User: Which surface does this nanobody cover on its target, a Nudix hydrolase domain-containing protein from Paraburkholderia?

Target: MKERATVICRRDDTVLFVRHRIRWPLPGGAVRANESPRQCAHRELEEETSLVAVSSAYLWQFVGFNKRHHVFIVEIADSADPQPRNEIRSCRGFVPRDIETLLVSVPTRSILELASGRRGHAWHWTTQRPRKAGSHDEHLPWQ

Starting binder: EVQLVESGGGVVQPGGSLRLSCVASRINFSRTAMAWYRQTPGNQRDWLATIDSDGSANYADSVKGRFTVSRDNAKNTVYLQMNSLRPEDTALYYCRDMITGYWGQGTLVTVSS

Co-folded model of the target and the binder:
């Protein structure tokens, strides 16, 4: 069974996506021989977006279409800007409203559905509220 | 709405130990990763440790070997055991739910001779 790593990279209420052609999957790719899924997540993020991970956390894994997908949350420096690299044409952060309408790959859709869960109004990554009114989002540079 | 409450901070002498706790509510605790950070006045929050949903832990070099992160999913609680404390460990300590990005209010640790 082939192994893949996928990255959820958040800044405030946006999540970073990449585009090769028409779809907007999350950053990620196939795990290489002699490489851990975590190493793959960091490598693919950098190769696709030029972003360097500061830290990462493993969330879960799932199997779909003869592949095992490992999902990580990755933190980057506050001032970091994504720059598309290699086969990637665009990098963009999307807010929850826009994520629902993105044309993504089937594995990416599955990851987003798992992350959103059914836990009331506390969506795991797309529904965070500001603690107080007037948090004007020091907007992510990539918007 | 997500709520994270840190506790266990206090005043301790150099070389001493403290155990911090962070109780989380209204999150899917068993599916998330939890992290500890600290902050001194005028500086960014520094990452210290992360514990993944499966219990695996990772540490910043500055605390490796002295700090241990652990979790109790039945109590929705993450812990930070801090040993061999130094004056430079004096800071406000925060826990964070890595999926939602929410921060706790922090608990103060003071290491003074």
């Amino acid at each position: 069974m082939k192994e893949r790593a996928t990255v959820i990279c958040r800044r405030d209420d946006t999540v970073l996506f990449v585009r090769h052609r028409i779809r907007w999957p999350l950053p990620g790719g196939a795990v290489r021989a002699n490489e851990s899924p975590r190493q793959c997540a960091h490598r693919e993020l950098e190769e696709e977006t030029s972003l360097v991970a500061v830290s990462s956390a493993y969330l879960w894994q799932f199997v779909g279409f003869n592949k095992r997908h490992h999902v990580f949350i990755v933190e980057i420096a506050d001032s970091a800007d994504p720059q598309p690299r290699n086969e990637i044409r665009s990098c963009r952060g999307f807010v929850p409203r826009d994520i629902e309408t993105l044309l993504v790959s089937v594995p990416t859709r599955s990851i987003l559905e798992l992350a959103s869960g059914r836990r009331g109004h506390a969506w795991h990554w797309t529904t965070q509220r500001p603690r107080k009114a007037g948090s004007h989002d020091e907007h992510l540079p990539w918007q | 709405e997500v709520q994270l409450v840190e506790s266990g901070g206090g005043v301790v002498q150099p070389g001493g130990s403290l155990r911090l706790s962070c109780v989380a509510s209204r999150i899917n605790f068993s599916r998330t990763a939890m992290a500890w950070y600290r902050q001194t006045p005028g500086n960014q929050r520094d990452w210290l440790a992360t514990i993944d949903s499966d219990g695996s832990a990772n540490y910043a070099d500055s605390v490796k070997g002295r700090f241990t992160v652990s979790r109790d999913n039945a109590k929705n609680t993450v812990y930070l055991q801090m040993n061999s404390l130094r004056p430079e460990d004096t800071a406000l300590y925060y826990c964070r739910d890595m999926i939602t990005g929410y921060w706790g209010q922090g608990t103060l640790v003071t290491v003074s001779s």

Advisor: It covers a largely strand-built patch, with nonpolar target residues Ala57, Leu59 and Ile73 among charged Arg10, Arg38 and Glu75. The binder's Asp52 pairs with Arg38 and its Arg96 with Glu75, while its Met98 and Ile99 supply nonpolar packing. Numbering is sequential, not an antibody scheme. Every structure and outcome here is computed, not measured.

User: Each step applies replacements to the working design, the best binder so far. True or false: Arg31Ser + Gly101His weakens predicted binding.

Advisor: True, it weakens. Arg31 hydrogen-bonds to the backbone of target Leu114, and Gly101 grazes target Arg10 and Gln128. The variant has no reliable pose, so lost reach at 31 and added bulk at 101 are both possible causes.

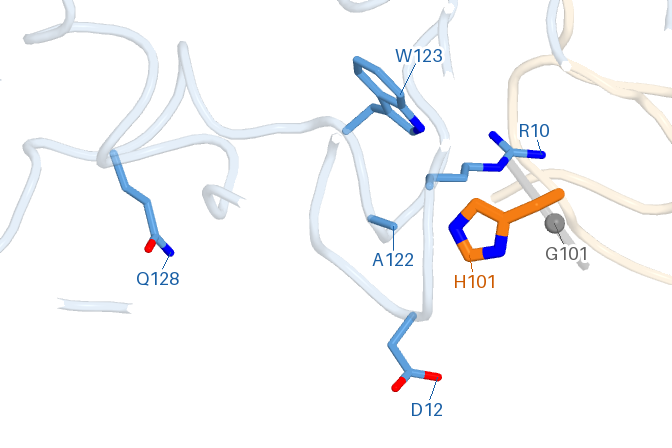
Gly101His near Arg10, Asp12 and Gln128, with the old side chain gray, the new one orange and target residues blue. The close-ups each come from a single predicted structure, whose polar contacts are dashed; only those that persist from model to model count as bonds in the text.

User: Characterise the predicted outcome of Arg26Lys + Thr100Lys.

Advisor: Impaired binding is predicted. Arg26 has no lasting contact, while Thr100 hydrogen-bonds through its backbone to target Arg10. Lysine could keep that bond, so the contacts don't explain why the model becomes uncertain.

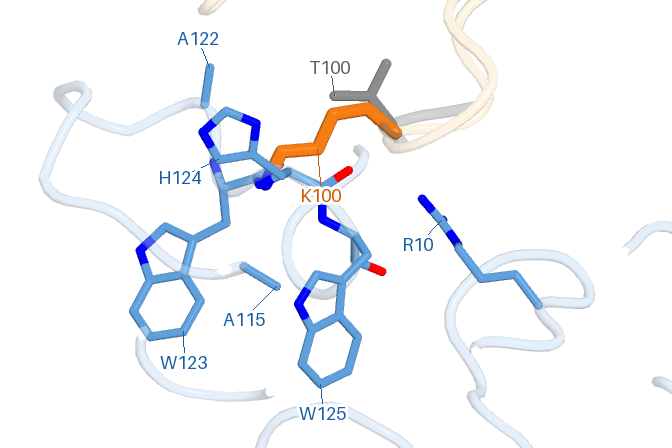
Thr100Lys overlaid on the earlier pose, near target Arg10, Trp123 and His124.

User: Which way, if any, does Ile27Glu + Asp52Glu + Gly101Ser move predicted binding?

Advisor: Sharply upward, in a different pose, and all three carry forward. Glu52, in CDR2, keeps aspartate's salt bridge to target Arg38 and packing on Ala57, but drops the Tyr58 contacts. Ser101 brushes target Arg10 and Asp12; position 27 stays out of contact. Glutamate's extra reach may suit the new pose, though the credit can't be divided.

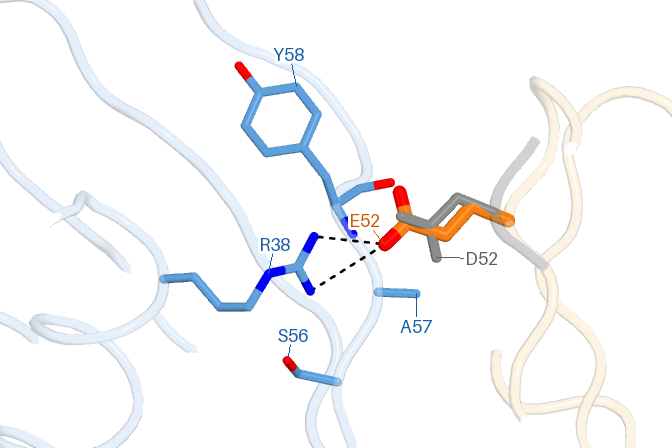
Asp52Glu beside target Arg38, Ala57 and Tyr58.

User: Claim: Arg31His + Glu52Tyr binds better than the working design. Agree?

Advisor: Disagree; it is predicted to bind far worse, with no dependable pose. Arg31 has no steady partner by now, but Glu52 pairs with target Arg38. Replacing that acid with a bulky neutral ring is the likelier cause.

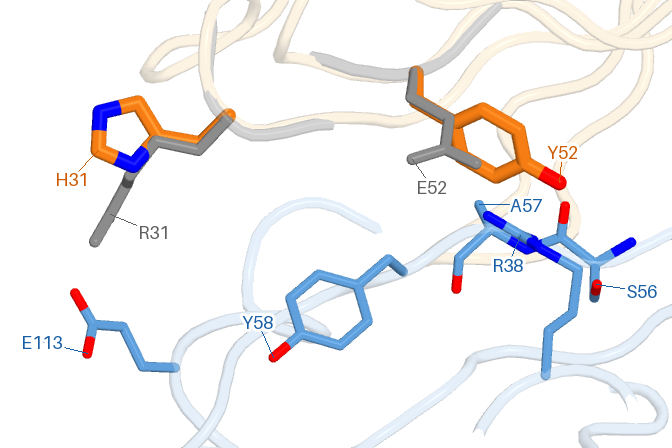
Glu52Tyr + Arg31His overlaid on the earlier pose, with target Arg38, Ala57 and Glu113.

User: Does Asn58Gly + Thr100Arg disrupt association?

Advisor: No, predicted association improves, and both are kept. Position 58 has no steady contact either way. The pose shifts, and where Thr100 skims several target residues, Arg100 skims only Arg10. These contacts don't account for the gain.

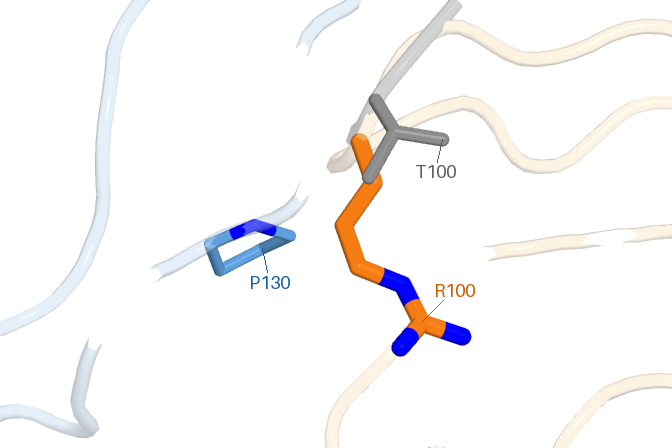
Thr100Arg near target Pro130, with the old binder overlaid on the new pose.

User: Would Ala33Gly + Gly58Ser + Arg96Lys bind less well?

Advisor: Yes, much less well in the prediction, and the pose is unresolved. Ala33 lightly touches target Ala57, Gly58 has no partner, and Arg96 forms a salt bridge with target Glu75. Glycine may loosen CDR1, or lysine may pair differently; this step can't separate them.

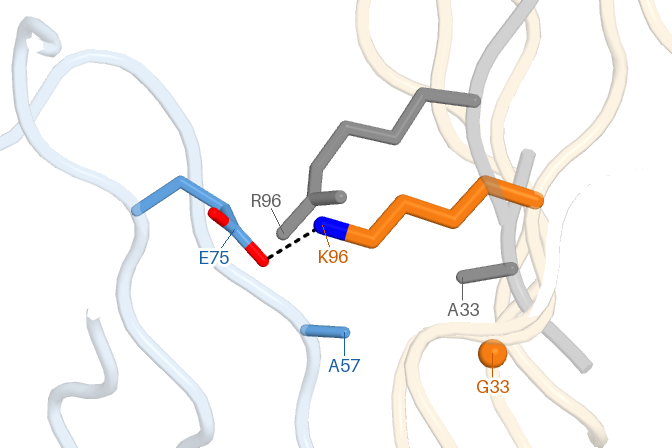
Arg96Lys + Ala33Gly with target Glu75 and Ala57.

User: True or false: Ser101Asp + Tyr102Gln makes a weaker binder.

Advisor: True, it is modelled as far weaker, without a trustworthy pose. In CDR3, Ser101 rests against target Arg10, while Tyr102 lacks steady contact. An acid might seem suited to Arg10, but the target's Asp12 is nearby and could repel it.

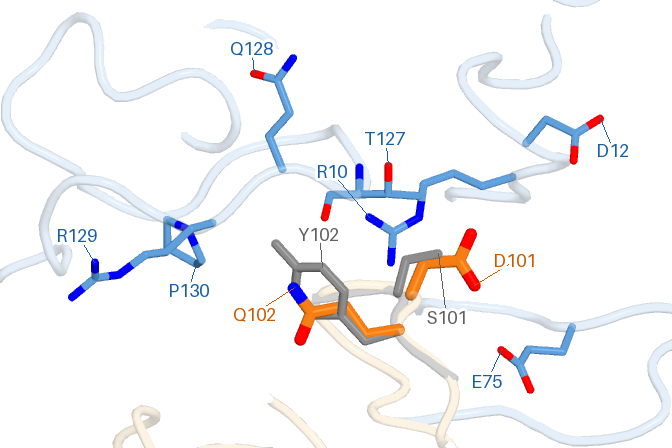
Ser101Asp + Tyr102Gln overlaid on the earlier pose, near target Arg10, Asp12 and Gln128.

User: How would you characterise Asn28Gln + Thr50Arg?

Advisor: Predicted binding is severely impaired. Position 28 stays clear of the target. Thr50 grazes target Ser55 and Ser56; in a shifted pose, Arg50 hydrogen-bonds to the Ser56 backbone but sits close to target Arg38. Repulsion between the positive charges probably outweighs the new bond.

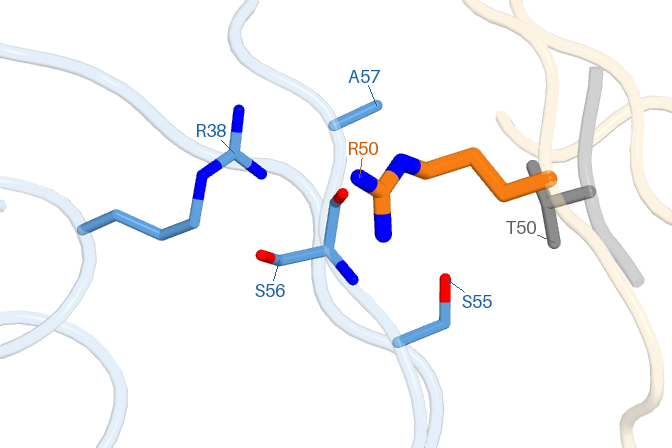
Thr50Arg beside target Arg38, Ser55 and Ser56.

User: In what direction does Glu27Ile + Arg100Thr + Ser101Gly take binding?

Advisor: Steeply downward, by prediction. These restore three starting residues, and no convincing pose emerges. Glu27 has no steady partner, Arg100 brushes target Arg10, and Ser101 packs against it. Since Glu52 remains, it is apparently not enough by itself.

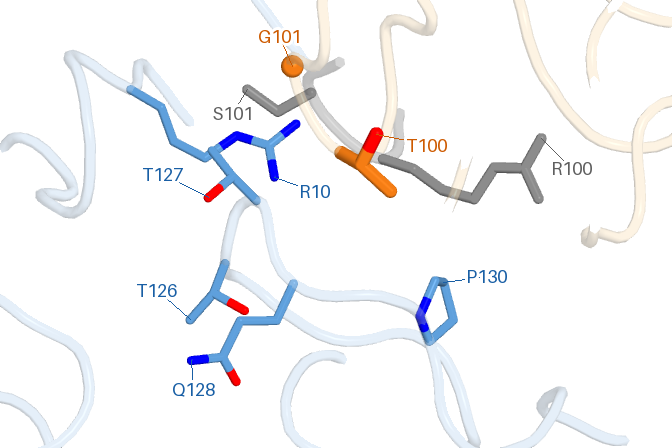
Arg100Thr + Ser101Gly overlaid on the earlier pose, near target Arg10, Gln128 and Pro130.

User: Claim: Arg31Leu + Gly58Ser + Arg96Lys beats the working design. Agree?

Advisor: Agree, it is predicted to bind better, and all three carry forward. Unlike Arg31, Leu31 finds a partner, target Ala122. Ser58 grazes target Ser55, and Lys96 preserves the Glu75 salt bridge. As the pose shifts, binder Met98 and Ile99 both gain packing on target Ile73, plausibly burying more nonpolar surface. Ser58 and Lys96 also accompanied Ala33Gly, so that earlier loss may reflect the glycine or the absence of Leu31.

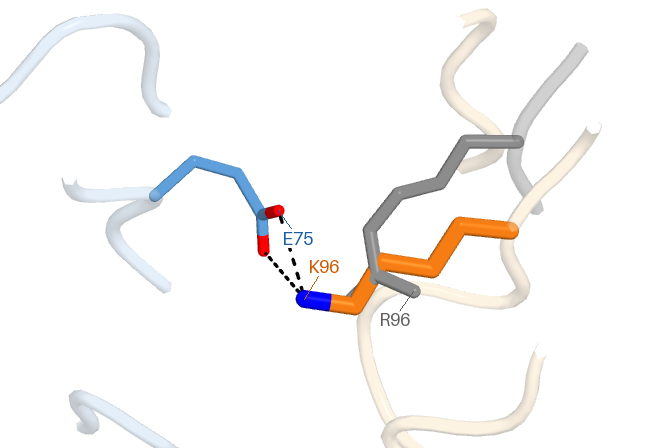
Arg96Lys beside target Glu75.

User: Is association disrupted by Glu52Asp + Arg100Thr?

Advisor: Yes, predicted association suffers badly. Asp52 still packs on target Ala57 but loses the Arg38 salt bridge and the bond to Tyr58's backbone. Thr100 gains a backbone bond to target Arg10, yet the shifted pose costs binder Arg45 its packing on Asp78, and Met98 its packing on Ser56. Aspartate reaches Arg38 in the starting design, so it may be too short only in this arrangement.

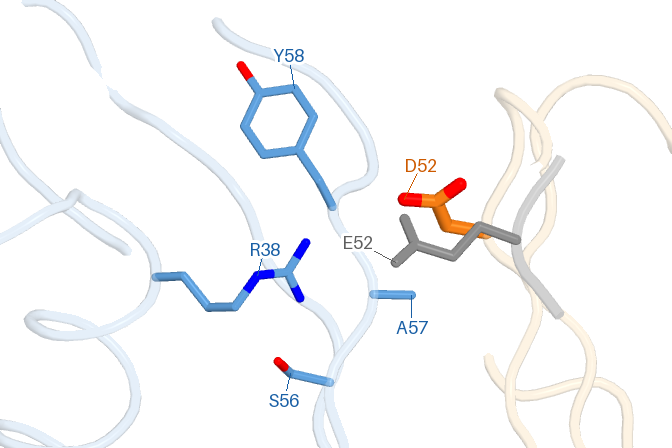
Glu52Asp with target Arg38, Ala57 and Tyr58.

User: Would Glu52Asp + Met98Phe bind less well than the working design?

Advisor: Yes, far less well as modelled, with no settled pose. Flexible Met98 fits against target Ser56, Ile73 and Glu75, where a rigid ring may not. But the acid facing Arg38 is shortened again, so phenylalanine can't be singled out.

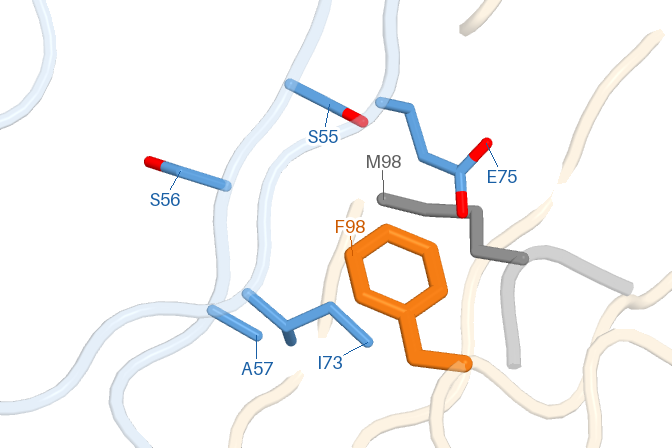
Met98Phe near target Ser56, Ile73 and Glu75.

User: True or false: Asn28Ser + Thr50Ser + Met98Ile weakens binding.

Advisor: True, predicted binding falls a long way. Ser28 loses light contacts with target His121 and Ala122, while Ser50 keeps the hydrogen bond to Ser55. Ile98 bonds through its backbone to target Arg10 and packs on Ala57 and Glu75, leaving Ser56 and Ile73. Binder Arg45, Glu52 and Lys96 all lose packing, suggesting that the branched side chain may reseat the binder.

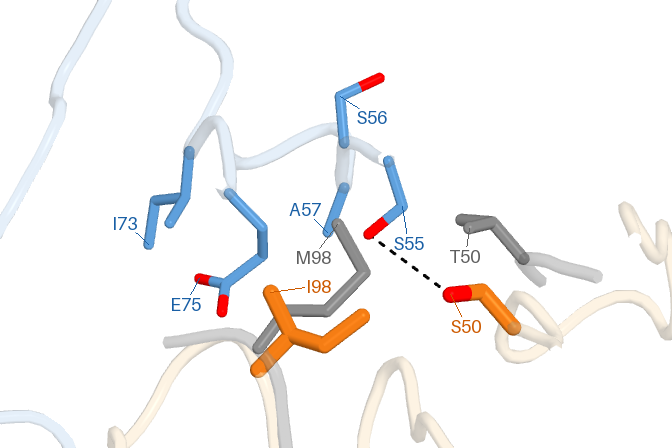
Met98Ile + Thr50Ser with target Ser55, Ala57, Ile73 and Glu75.

User: Characterise the outcome of Leu31Gly + Arg100Phe.

Advisor: Predicted binding is about unchanged, and the working design stays. Gly31 gives up target Ala122, and binder Ile99 loses Ile73. Phe100 packs on target Gly117, replacing arginine's glancing contacts. Either these contacts matter little, or the gain offsets the losses.

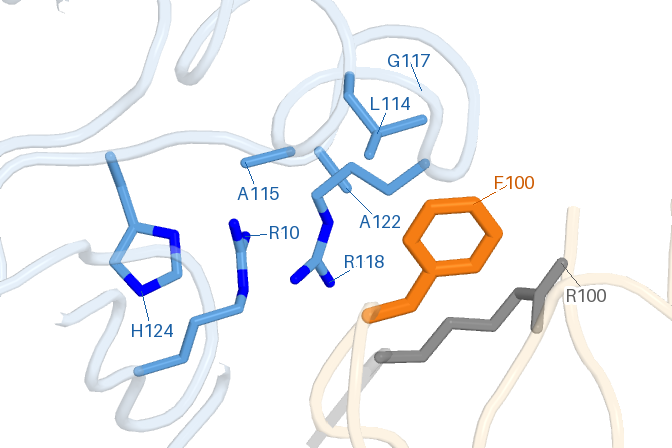
Arg100Phe near target Arg10, Gly117 and His124.

User: Which way does Asn28Trp + Lys96Leu + Ile99Val move binding?

Advisor: Far downward in the prediction. Trp28 finds no steady partner. Leu96 touches target Glu75 but cannot form a salt bridge. The smaller Val99 keeps the backbone bond to target Arg10 but loses Leu59, Ile73 and Trp123. The pose shifts, and framework contacts from Tyr37, Gln44 and Arg45 are lost too. Missing charge pairing and thinner packing probably both contribute.

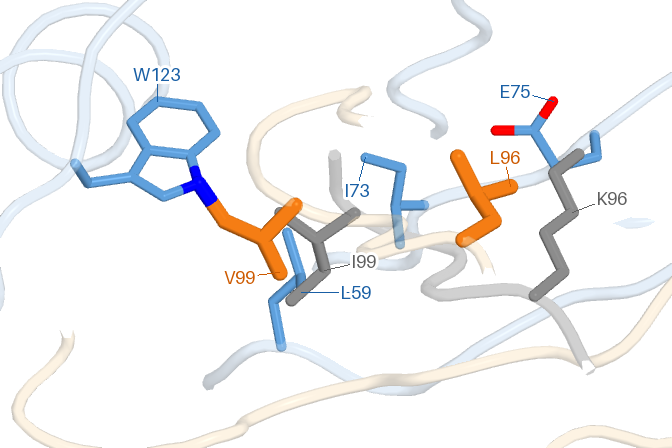
Ile99Val + Lys96Leu with target Leu59, Ile73, Glu75 and Trp123.

User: Which design comes out best, and what does this target want?

Advisor: The best is the working design formed by Arg31Leu + Gly58Ser + Arg96Lys. It has a confidently modelled interface and far better predicted binding than the start.

Its sequence: EVQLVESGGGVVQPGGSLRLSCVASRENFSLTAMAWYRQTPGNQRDWLATIESDGSASYADSVKGRFTVSRDNAKNTVYLQMNSLRPEDTALYYCKDMIRSYWGQGTLVTVSS

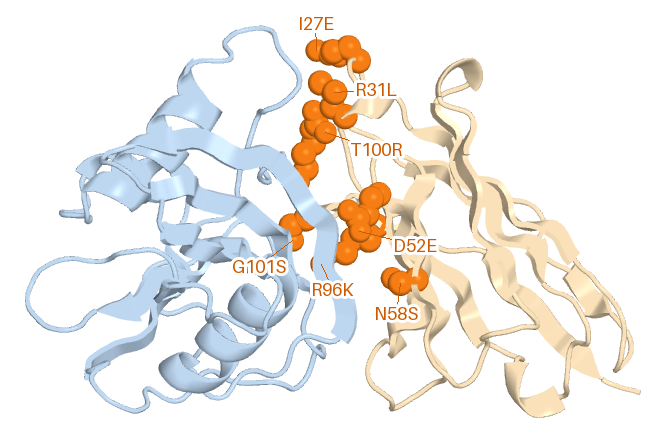
The whole final complex, target pale blue and binder pale orange, with side chains that differ from the start as orange spheres.

The replacements all come in groups, so individual roles are inferred. The predictions favor two charge pairs: binder Glu52 with target Arg38, and lysine or arginine at 96 with target Glu75. They favor nonpolar CDR3 packing, with flexible Met98 on target Ile73 and Ile99 against Leu59, Ile73 and Trp123.

Small polar binder residues suit the edges: Thr50 at target Ser55, and Ser101 at Arg10 and Asp12. The framework takes part too, with Tyr37 bonding to target Glu75, Gln44 and Arg45 holding Asp78, and Trp47 covering Val54 and Ser55.

Positions 31 and 100 look more tolerant, though the variants restoring Thr100 fare poorly. The predictions argue against a positive charge at 50, a shorter or neutral residue at 52, an uncharged 96, a ring or branch at 98, a smaller 99 and an acid at 101.